# Fitting a minibinder to a DUF3060 protein

A lone histidine stands out among the glycine-rich loops of our target, a DUF3060 domain-containing protein from Chryseobacterium. Its ring can donate or accept hydrogen bonds, whereas the glycines have only backbone to offer.

The target sequence: MKSIKTAAIFGILLLGTGTAFAQSRKTESTKGVEQTDGKVIEVEGVGHKLNYTLNGGIVQVSGGDNTVTVKGSAKKISVSGTGNKVYIDKVDNVTIEGGSNTVYYRTSGTKSGKPNSSLTGVGNKVVKQ

The starting binder, a helical miniprotein of 72 residues: SLEEKAKAIYEEYVEKIKNGKSEEEASELMKEGQKKLAIALSDENGDFSKEGKRLYRKYSRRLNEVGEEALS

The two are predicted to dock like this:
């Protein structure tokens, strides 16, 4: 059963500045063993600059010149298009298609310490900060 | 239609990329085509409609493939 209440140890954590509703489905799951929060963040279009907090979900960015900053972790980041930049603290899998897209990360939960990456196209990068 | 618009941009840049004279030119043309496609499929606020999203993914991916082929 995955019914741990998150009624919340912190009652206050309002986020304050979080990007509360610009996103995702409520695919919320209780925290599993170590990484299983099932949110999907989807950013589509041109020139969006958005900030999110995520714990173990998926980030999808599609379009042009979007900048997405994610505090926390993602199991997977997918980027499609041109000129997109994604910043994240921890990511395990990255797929990029297109031109001049960059994913910046700090750590990864993979055995090698680097995200499993699939890059297709020109000038795409996955860069450790 | 929106698909006809996307397809026209795709076809224009496929021809330009195939006629490119260098790896650098082909790379720039691919990026230019993808950006033009994103702009053409977005509204004044930079948002895609549901159909625009589908078309962007379809034709942006095809441009990506053409650009990779041009770079060998």
């Amino acid at each position: 059963m995955k019914s741990i209440k998150t009624a919340a140890i912190f009652g206050i954590l309002l986020l304050g500045t979080g990007t509360a509703f610009a996103q995702s489905r409520k695919t919320e799951s209780t925290k599993g063993v170590e990484q299983t929060d099932g949110k999907v963040i989807e950013v589509e279009g041109v020139g969006h600059k958005l900030n999110y907090t995520l714990n173990g979900g998926i980030v999808q960015v599609s379009g042009g010149d979007n900048t997405v900053t994610v505090k926390g972790s993602a199991k997977k980041i997918s980027v499609s298009g041109t000129g997109n930049k994604v910043y994240i603290d921890k990511v395990d899998n990255v797929t990029i298609e297109g031109g001049s897209n960059t994913v910046y990360y700090r750590t990864s939960g993979t055995k090698s310490g680097k995200p499993n990456s699939s890059l297709t196209g020109v000038g795409n990068k996955v860069v450790k900060q | 239609s929106l698909e006809e618009k996307a397809k026209a941009i795709y076809e224009e840049y496929v021809e330009k990329i195939k006629n490119g004279k260098s790896e650098e030119e082909a790379s720039e043309l691919m990026k230019e085509g993808q950006k033009k496609l994103a702009i053409a499929l977005s509204d004044e606020n930079g948002d895609f409609s549901k159909e625009g999203k589908r078309l962007y993914r379809k034709y942006s991916r095809r441009l990506n493939e053409v650009g990779e082929e041009a770079l060998s």

Every structure and binding effect here comes from computation, not from measurement. Each variant is compared with the parent sequence, meaning the best design so far.

## The binder's loops and neighboring helices

Would trading the parent sequence for a variant with S42V, F48T and Y56S improve predicted binding? No, it is a setback. The binder's Ser42 and Phe48 lie in the loop between helices 2 and 3, and Tyr56 lies in helix 3. Two aromatic rings give way to small polar groups, which may cost packing surface, but neither design has a reliable placement on the target to support that explanation.

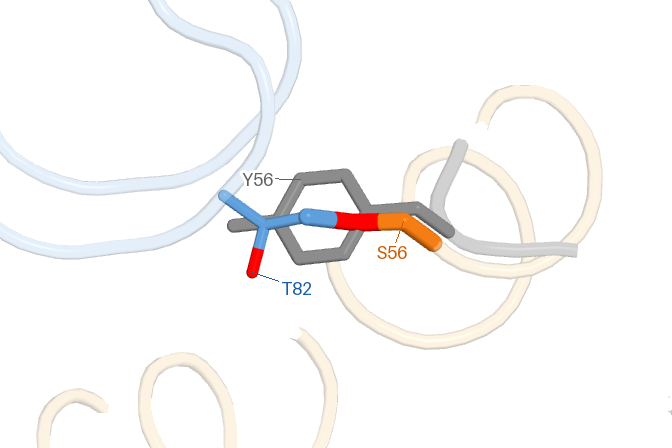
Y56S near target Thr82, with the old side chain gray, the new one orange and target residues blue. Throughout, dashed lines are the polar contacts of just the one model drawn; the discussion ignores those that don't recur across predictions.

Does A38V do anything to binding at all? Yes, it is predicted to weaken it. This swap puts a branched side chain into helix 2. Valine generally suits helices less well than alanine does, though with the docking uncertain, the cause remains open.

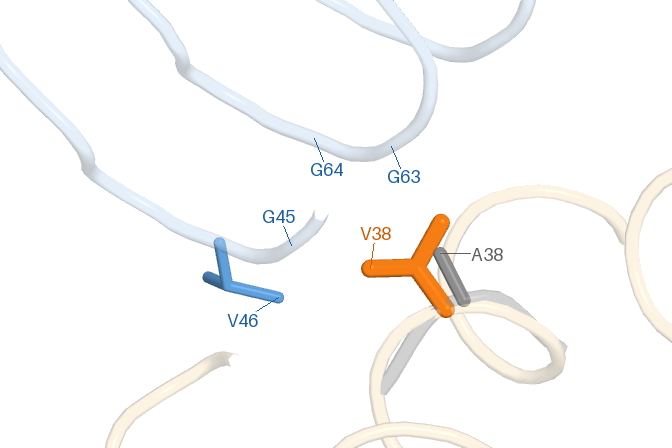
A38V beside target Gly45, Val46, Gly63 and Gly64.

How would modelled binding shift if the binder took on I39T? It would probably not shift. Position 39 in helix 2 becomes smaller and more polar, with no dependable contacts before or after. The parent sequence keeps its isoleucine.

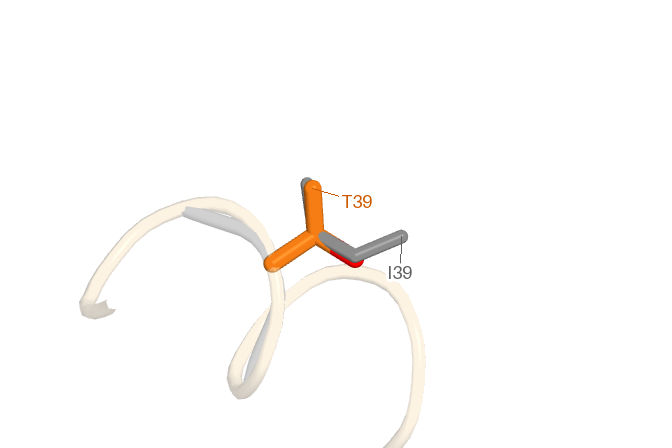
I39T, with no target residue near enough to draw.

What do Q34H, I39R and F48H do to the binder's predicted affinity? They lower it. Helix 2 gains a histidine and a positive charge, while the loop's phenyl ring becomes a smaller, polar one. No trustworthy complex emerges, so the loss cannot be traced to a contact.

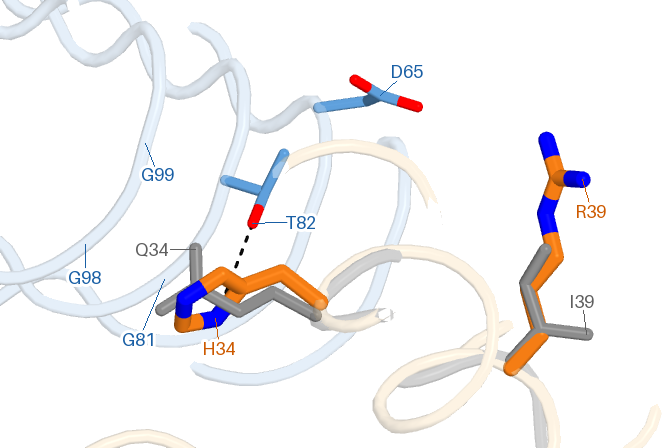
Q34H and I39R with target Asp65, Gly81, Thr82, Gly98 and Gly99.

Would the G20A variant improve on the parent sequence? No, the prediction is a lateral change. The swap adds a methyl group to the binder loop preceding helix 2. The binder still has no clear seat on the target, and the swap is dropped.

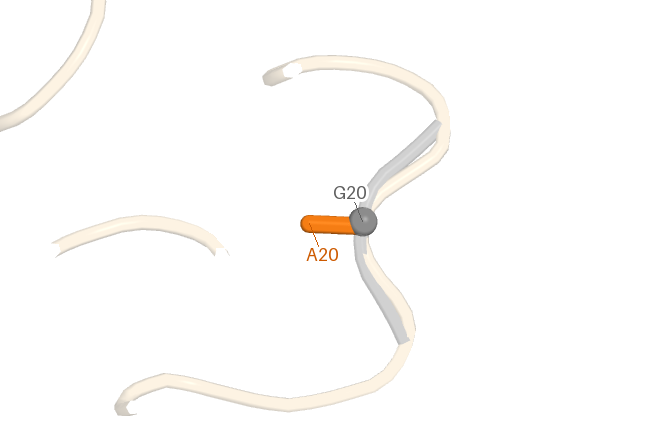
G20A, with no target residue within drawing distance.

Do F48L and R57Y affect binding at all? Yes, they are expected to weaken it. Loop position 48 stays hydrophobic but loses its ring, and position 57 in helix 3 exchanges a charge for an aromatic group. The modelled arrangement is too uncertain to show which matters.

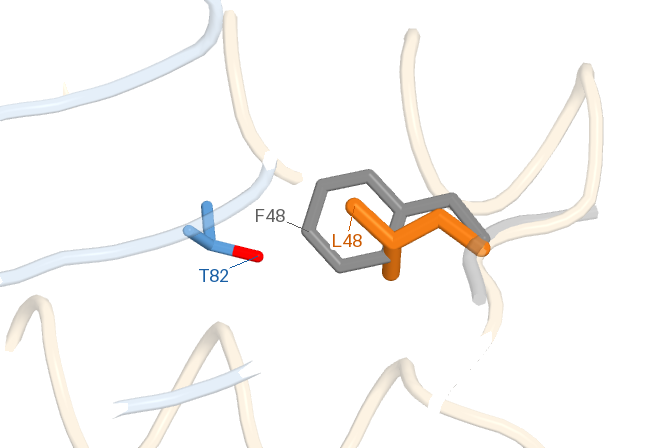
F48L near target Thr82.

How would computed binding shift with F48S alone? It would likely weaken. This isolates binder position 48: replacing its large hydrophobic ring with a small hydroxyl-bearing side chain is enough to hurt. Phenylalanine seems to contribute something, although there are no reliable contacts to say what.

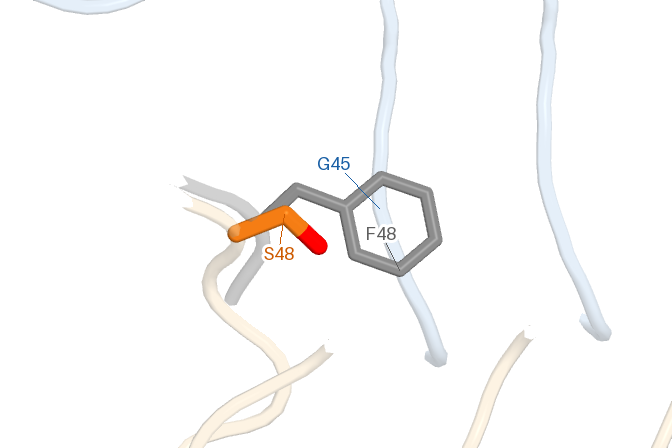
F48S near target Gly45.

## Helices against the target's glycine loops

What does N64L do to predicted affinity? It raises it greatly. With Asn64 in helix 3, the binder has no convincing placement. With Leu64 it settles onto the target, and the new side chain rests against target Gly98.

Glycine leaves its backbone exposed, so a nonpolar side chain can approach closely. Leucine plausibly covers this patch without the cost of burying asparagine's amide, which needs hydrogen-bond partners. Because the swap comes alone, it earns the credit, and this variant becomes the parent sequence.

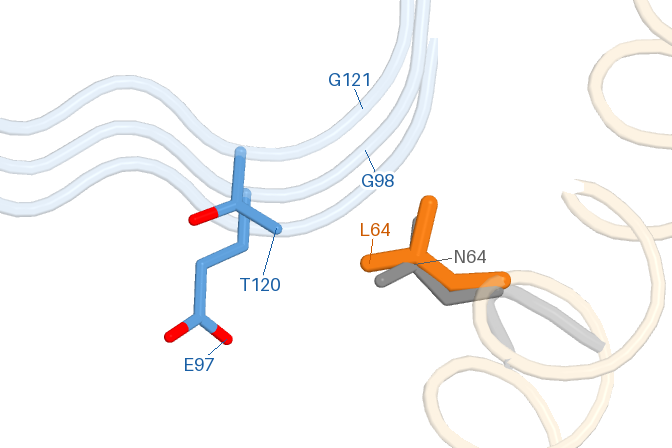
N64L with target Glu97, Gly98, Thr120 and Gly121.

Would adopting K35M and Y56H improve our hit? Yes, it is a predicted improvement. In helix 2, Lys35 forms a salt bridge with target Asp65, whereas Met35 lies across target Gly64, Asp65 and Thr82. In helix 3, Tyr56 touches target Gly63 and Gly81 and hydrogen-bonds to the Gly63 backbone, whereas the smaller His56 sits against target Ser62 and Gly63.

Elsewhere, binder Gln34 gains a hydrogen bond to the backbone of target Gly99, and binder Lys31 loses contact with target Thr82. A closer fit may outweigh the polar bonds given up, since exposed salt bridges compete with water. Neither swap is tested separately, and both carry forward.

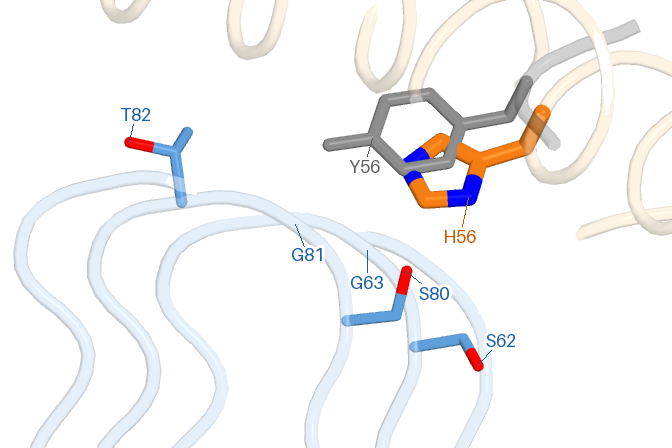
Y56H with target Ser62, Gly63, Ser80, Gly81 and Thr82.

## The loop facing target Glu44 and Gly45

Do M35K and F48S make any difference to binding? Yes, they weaken it sharply in the prediction. In the parent sequence, Met35 covers target Gly64, Asp65 and Thr82, and Phe48 lies over target Glu44, Gly45 and Gly63. The variant no longer docks reliably.

Lysine at 35 is compatible with docking in an earlier design, while F48S hurts even alone. That points toward the missing ring, although this pair does not separate the two effects.

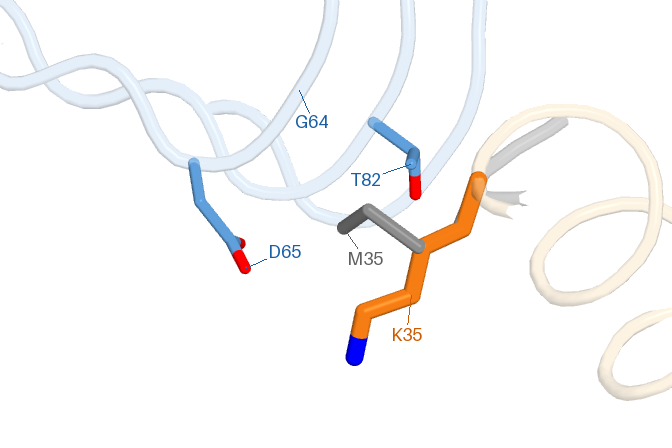
M35K with target Gly64, Asp65 and Thr82.

How would predicted binding shift if the binder took on F48Y and L64F? It would likely weaken a great deal. Phe48 starts on its patch around target Gly45, and Leu64 against target Glu97 and Gly98. After the swaps, the binder's placement is uncertain. Tyrosine's added hydroxyl may lack room or a partner, or a rigid ring at 64 may fit poorly where leucine sits.

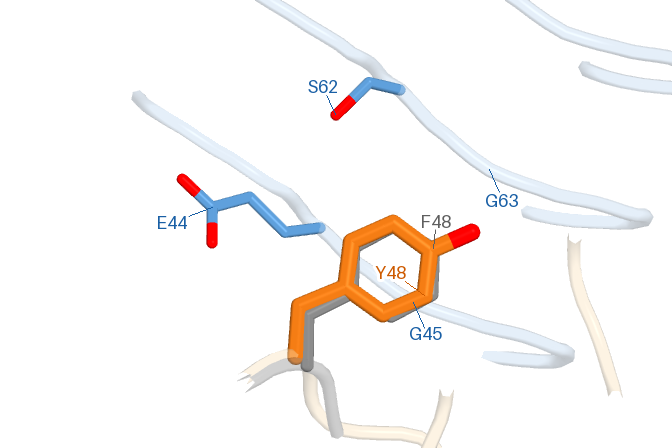
F48Y with target Glu44, Gly45, Ser62 and Gly63.

What do G46N and F48N do to computed affinity? They lower it steeply, and the variant has no dependable binding position. In the parent sequence, the backbone of Gly46 hydrogen-bonds to the backbone of target Val46 and to target His48, the lone histidine. Asparagine at 46 might disturb this loop geometry, while at binder position 48 its small amide is probably a poor substitute for the ring covering target Glu44, Gly45 and Gly63.

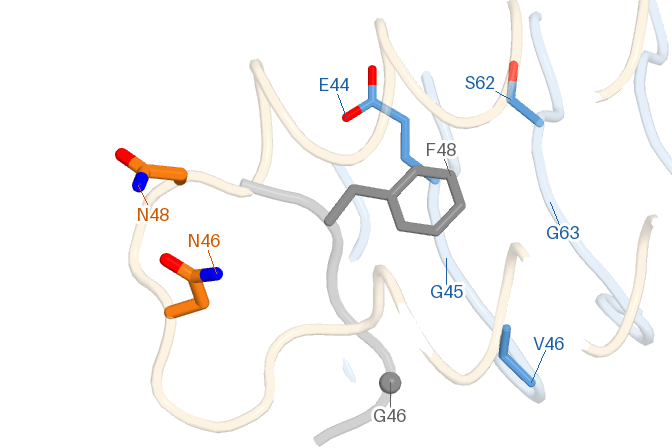
F48N and G46N with target Glu44, Gly45, Val46, Ser62 and Gly63.

Would moving to a variant with F48L and E68N improve our hit? No, it is a large predicted setback. Leu48 still meets target Glu44 and Gly45 but misses Gly63, which phenylalanine reaches. In helix 3, Glu68 only grazes target Thr120 and Gly121, and Asn68 makes no lasting contact.

Other binder contacts change too: Met35 loses target Thr82, His56 loses target Ser62, Leu64 exchanges target Glu97 for Gly121, and Lys31 picks up target Thr82. Hydrophobicity alone seems insufficient at position 48, though E68N may share the blame. The parent sequence stands.

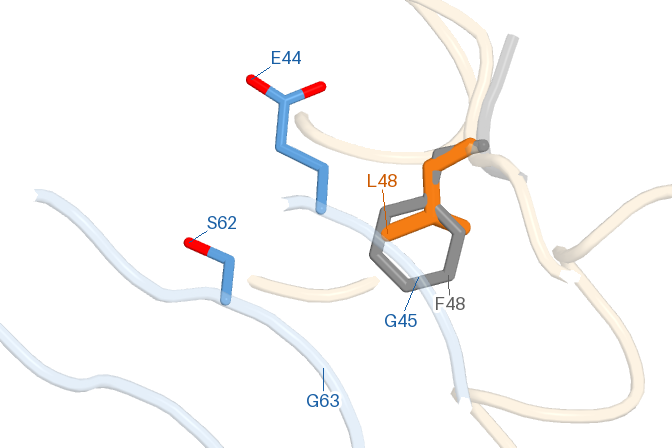
F48L with target Glu44, Gly45, Ser62 and Gly63.

## Across the site, from target Val122 to His48

Do M30Y, Q34L and E68Q do anything to binding? Yes, they are predicted to strengthen it. In helix 2, Met30 only brushes target Gly98, Gly99 and Val122, while Tyr30 presses against target Phe21, Gly98 and Val122. Leu34 gives up glutamine's hydrogen bond to target Gly99, keeps the contact with Thr82 and adds Gly98. In helix 3, Gln68 replaces glutamate's faint contacts by resting on target Phe21 and hydrogen-bonding to its backbone.

The binder also shifts. Its Phe48 reaches target Ser62, its Leu64 leaves target Gly98, and both Leu64 and Leu71 meet target Phe21. Broader nonpolar coverage is a reasonable explanation, but the gain belongs to the three swaps together, and all enter the parent sequence.

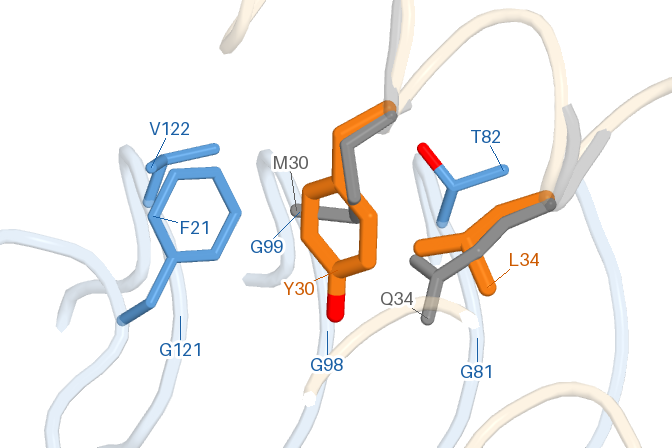
Q34L and M30Y with target Phe21, Thr82, Gly98, Gly99 and Val122 among the residues drawn.

How would modelled binding respond to M35Y, A38S and D47T? It would probably stay about the same. Tyr35 only skims target Val46, Asp65 and Thr82, in place of methionine's steadier packing. Ser38 touches target Gly63 just as alanine does. In the loop, Thr47 loses aspartate's hydrogen bond to target His48 and makes only glancing contacts.

As the binder repositions, its Phe48 gains a backbone hydrogen bond with target Glu44 and its His56 meets target Ser80, while its Tyr30, Leu64 and Gln68 stop packing against target Phe21. Gains and losses may cancel, and these swaps are not kept.

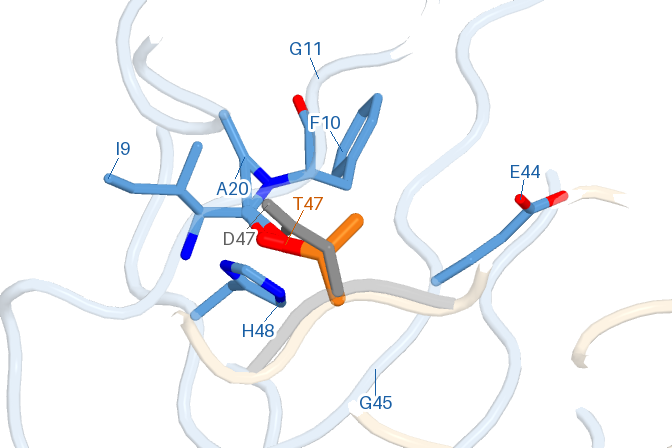
D47T with nearby target residues including Glu44, Gly45 and His48.

What do L34S and K53H do to expected affinity? They lower it. Ser34 hydrogen-bonds to target Thr82 but gives up leucine's coverage of Thr82 and Gly98. In helix 3, Lys53 forms salt bridges with target Glu42 and Glu44, whereas His53 touches and hydrogen-bonds to Glu44 alone. Histidine is shorter and usually uncharged, so it probably matches this acidic pair less well.

The binder shifts too, with its Phe48 leaving target Ser62 and its Tyr30 and Leu64 leaving target Phe21. Either swap could explain the decline, and neither carries forward.

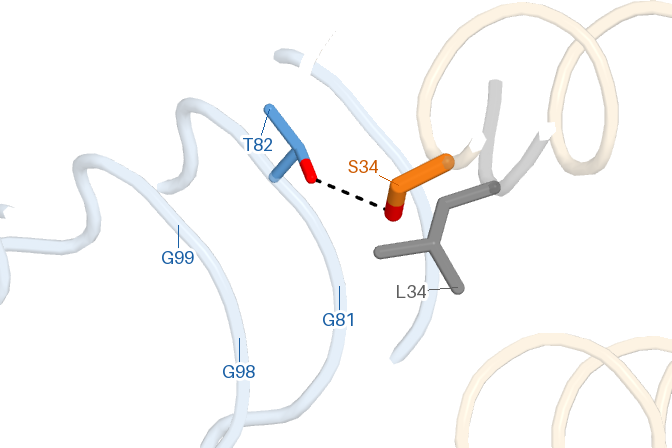
L34S with target Gly81, Thr82, Gly98 and Gly99.

Would replacing the parent sequence with a G46S and G67Y variant improve predicted binding? Yes, it is an improvement. Ser46 preserves glycine's backbone hydrogen bonds to target Val46 and His48. In helix 3, Gly67 scarcely reaches target Phe21, whereas Tyr67 leans on target Val122. Binder His56 also gains target Ser80.

Binder Tyr30, Leu64 and Gln68 lose their packing against target Phe21, which suggests that those contacts are dispensable. Tyrosine may help by covering Val122 and by steadying the helix relative to glycine, but its effect is not separated from that of G46S. Both swaps are kept.

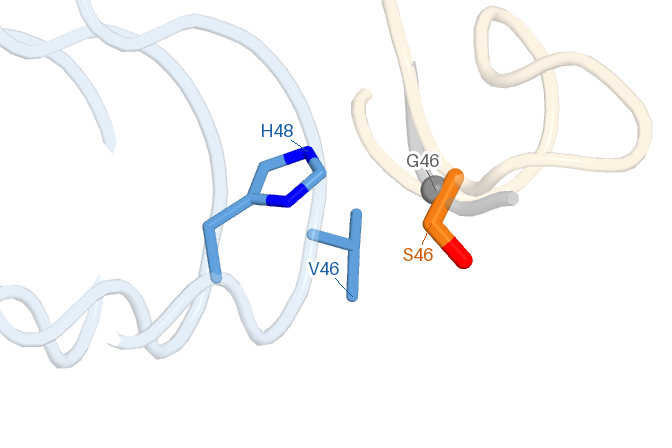
G46S with target Val46 and His48.

## The interface as a whole

That variant is the best design overall, and it is predicted to bind far better than the start. It carries M30Y, Q34L, K35M, G46S, Y56H, N64L, G67Y and E68Q.

Its sequence: SLEEKAKAIYEEYVEKIKNGKSEEEASELYKEGLMKLAIALSDENSDFSKEGKRLHRKYSRRLLEVYQEALS

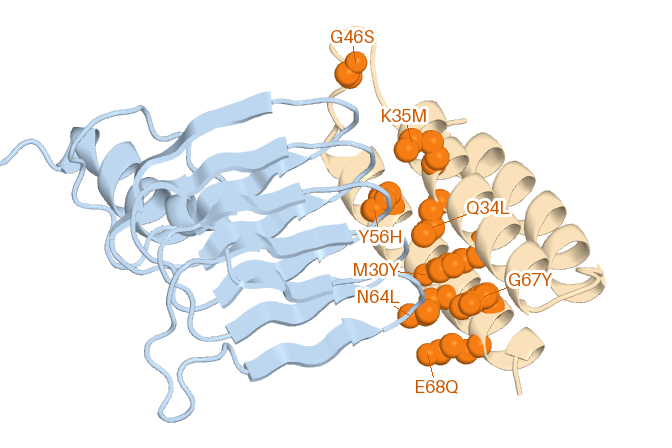
The final complex, with the target pale blue, the binder pale orange and side chains that differ from the start as orange spheres.

The predictions favor a binder that covers the target's glycine-rich loops with well-fitted nonpolar side chains. Leucine at binder position 64 has the clearest individual support, although its contact moves from target Gly98 to Thr120 as the design develops. With support from grouped swaps, the predictions also favor Leu34 and Met35 around target Thr82, Tyr30 and Tyr67 around target Val122, and a compact His56 against target Ser62, Gly63 and Ser80.

In the binder's loop, they favor phenylalanine at 48, spanning target Glu44, Gly45, Ser62 and Gly63. Every variant that replaces it fares worse, though only serine is tested alone. Polar contacts flank this ring: the backbone at binder position 46 bonds to target Val46 and His48, and the long, positive Lys53 pairs with target Glu42 and Glu44. Binder Asp47 also bonds to target His48, but a variant lacking that bond holds level.

The changes to avoid, on these predictions, are replacing binder Phe48, even with leucine or tyrosine, putting valine at 38, and shortening Leu34 while removing the charge at 53. Across this site, the favored designs pair broad, close packing with a few well-placed polar bonds.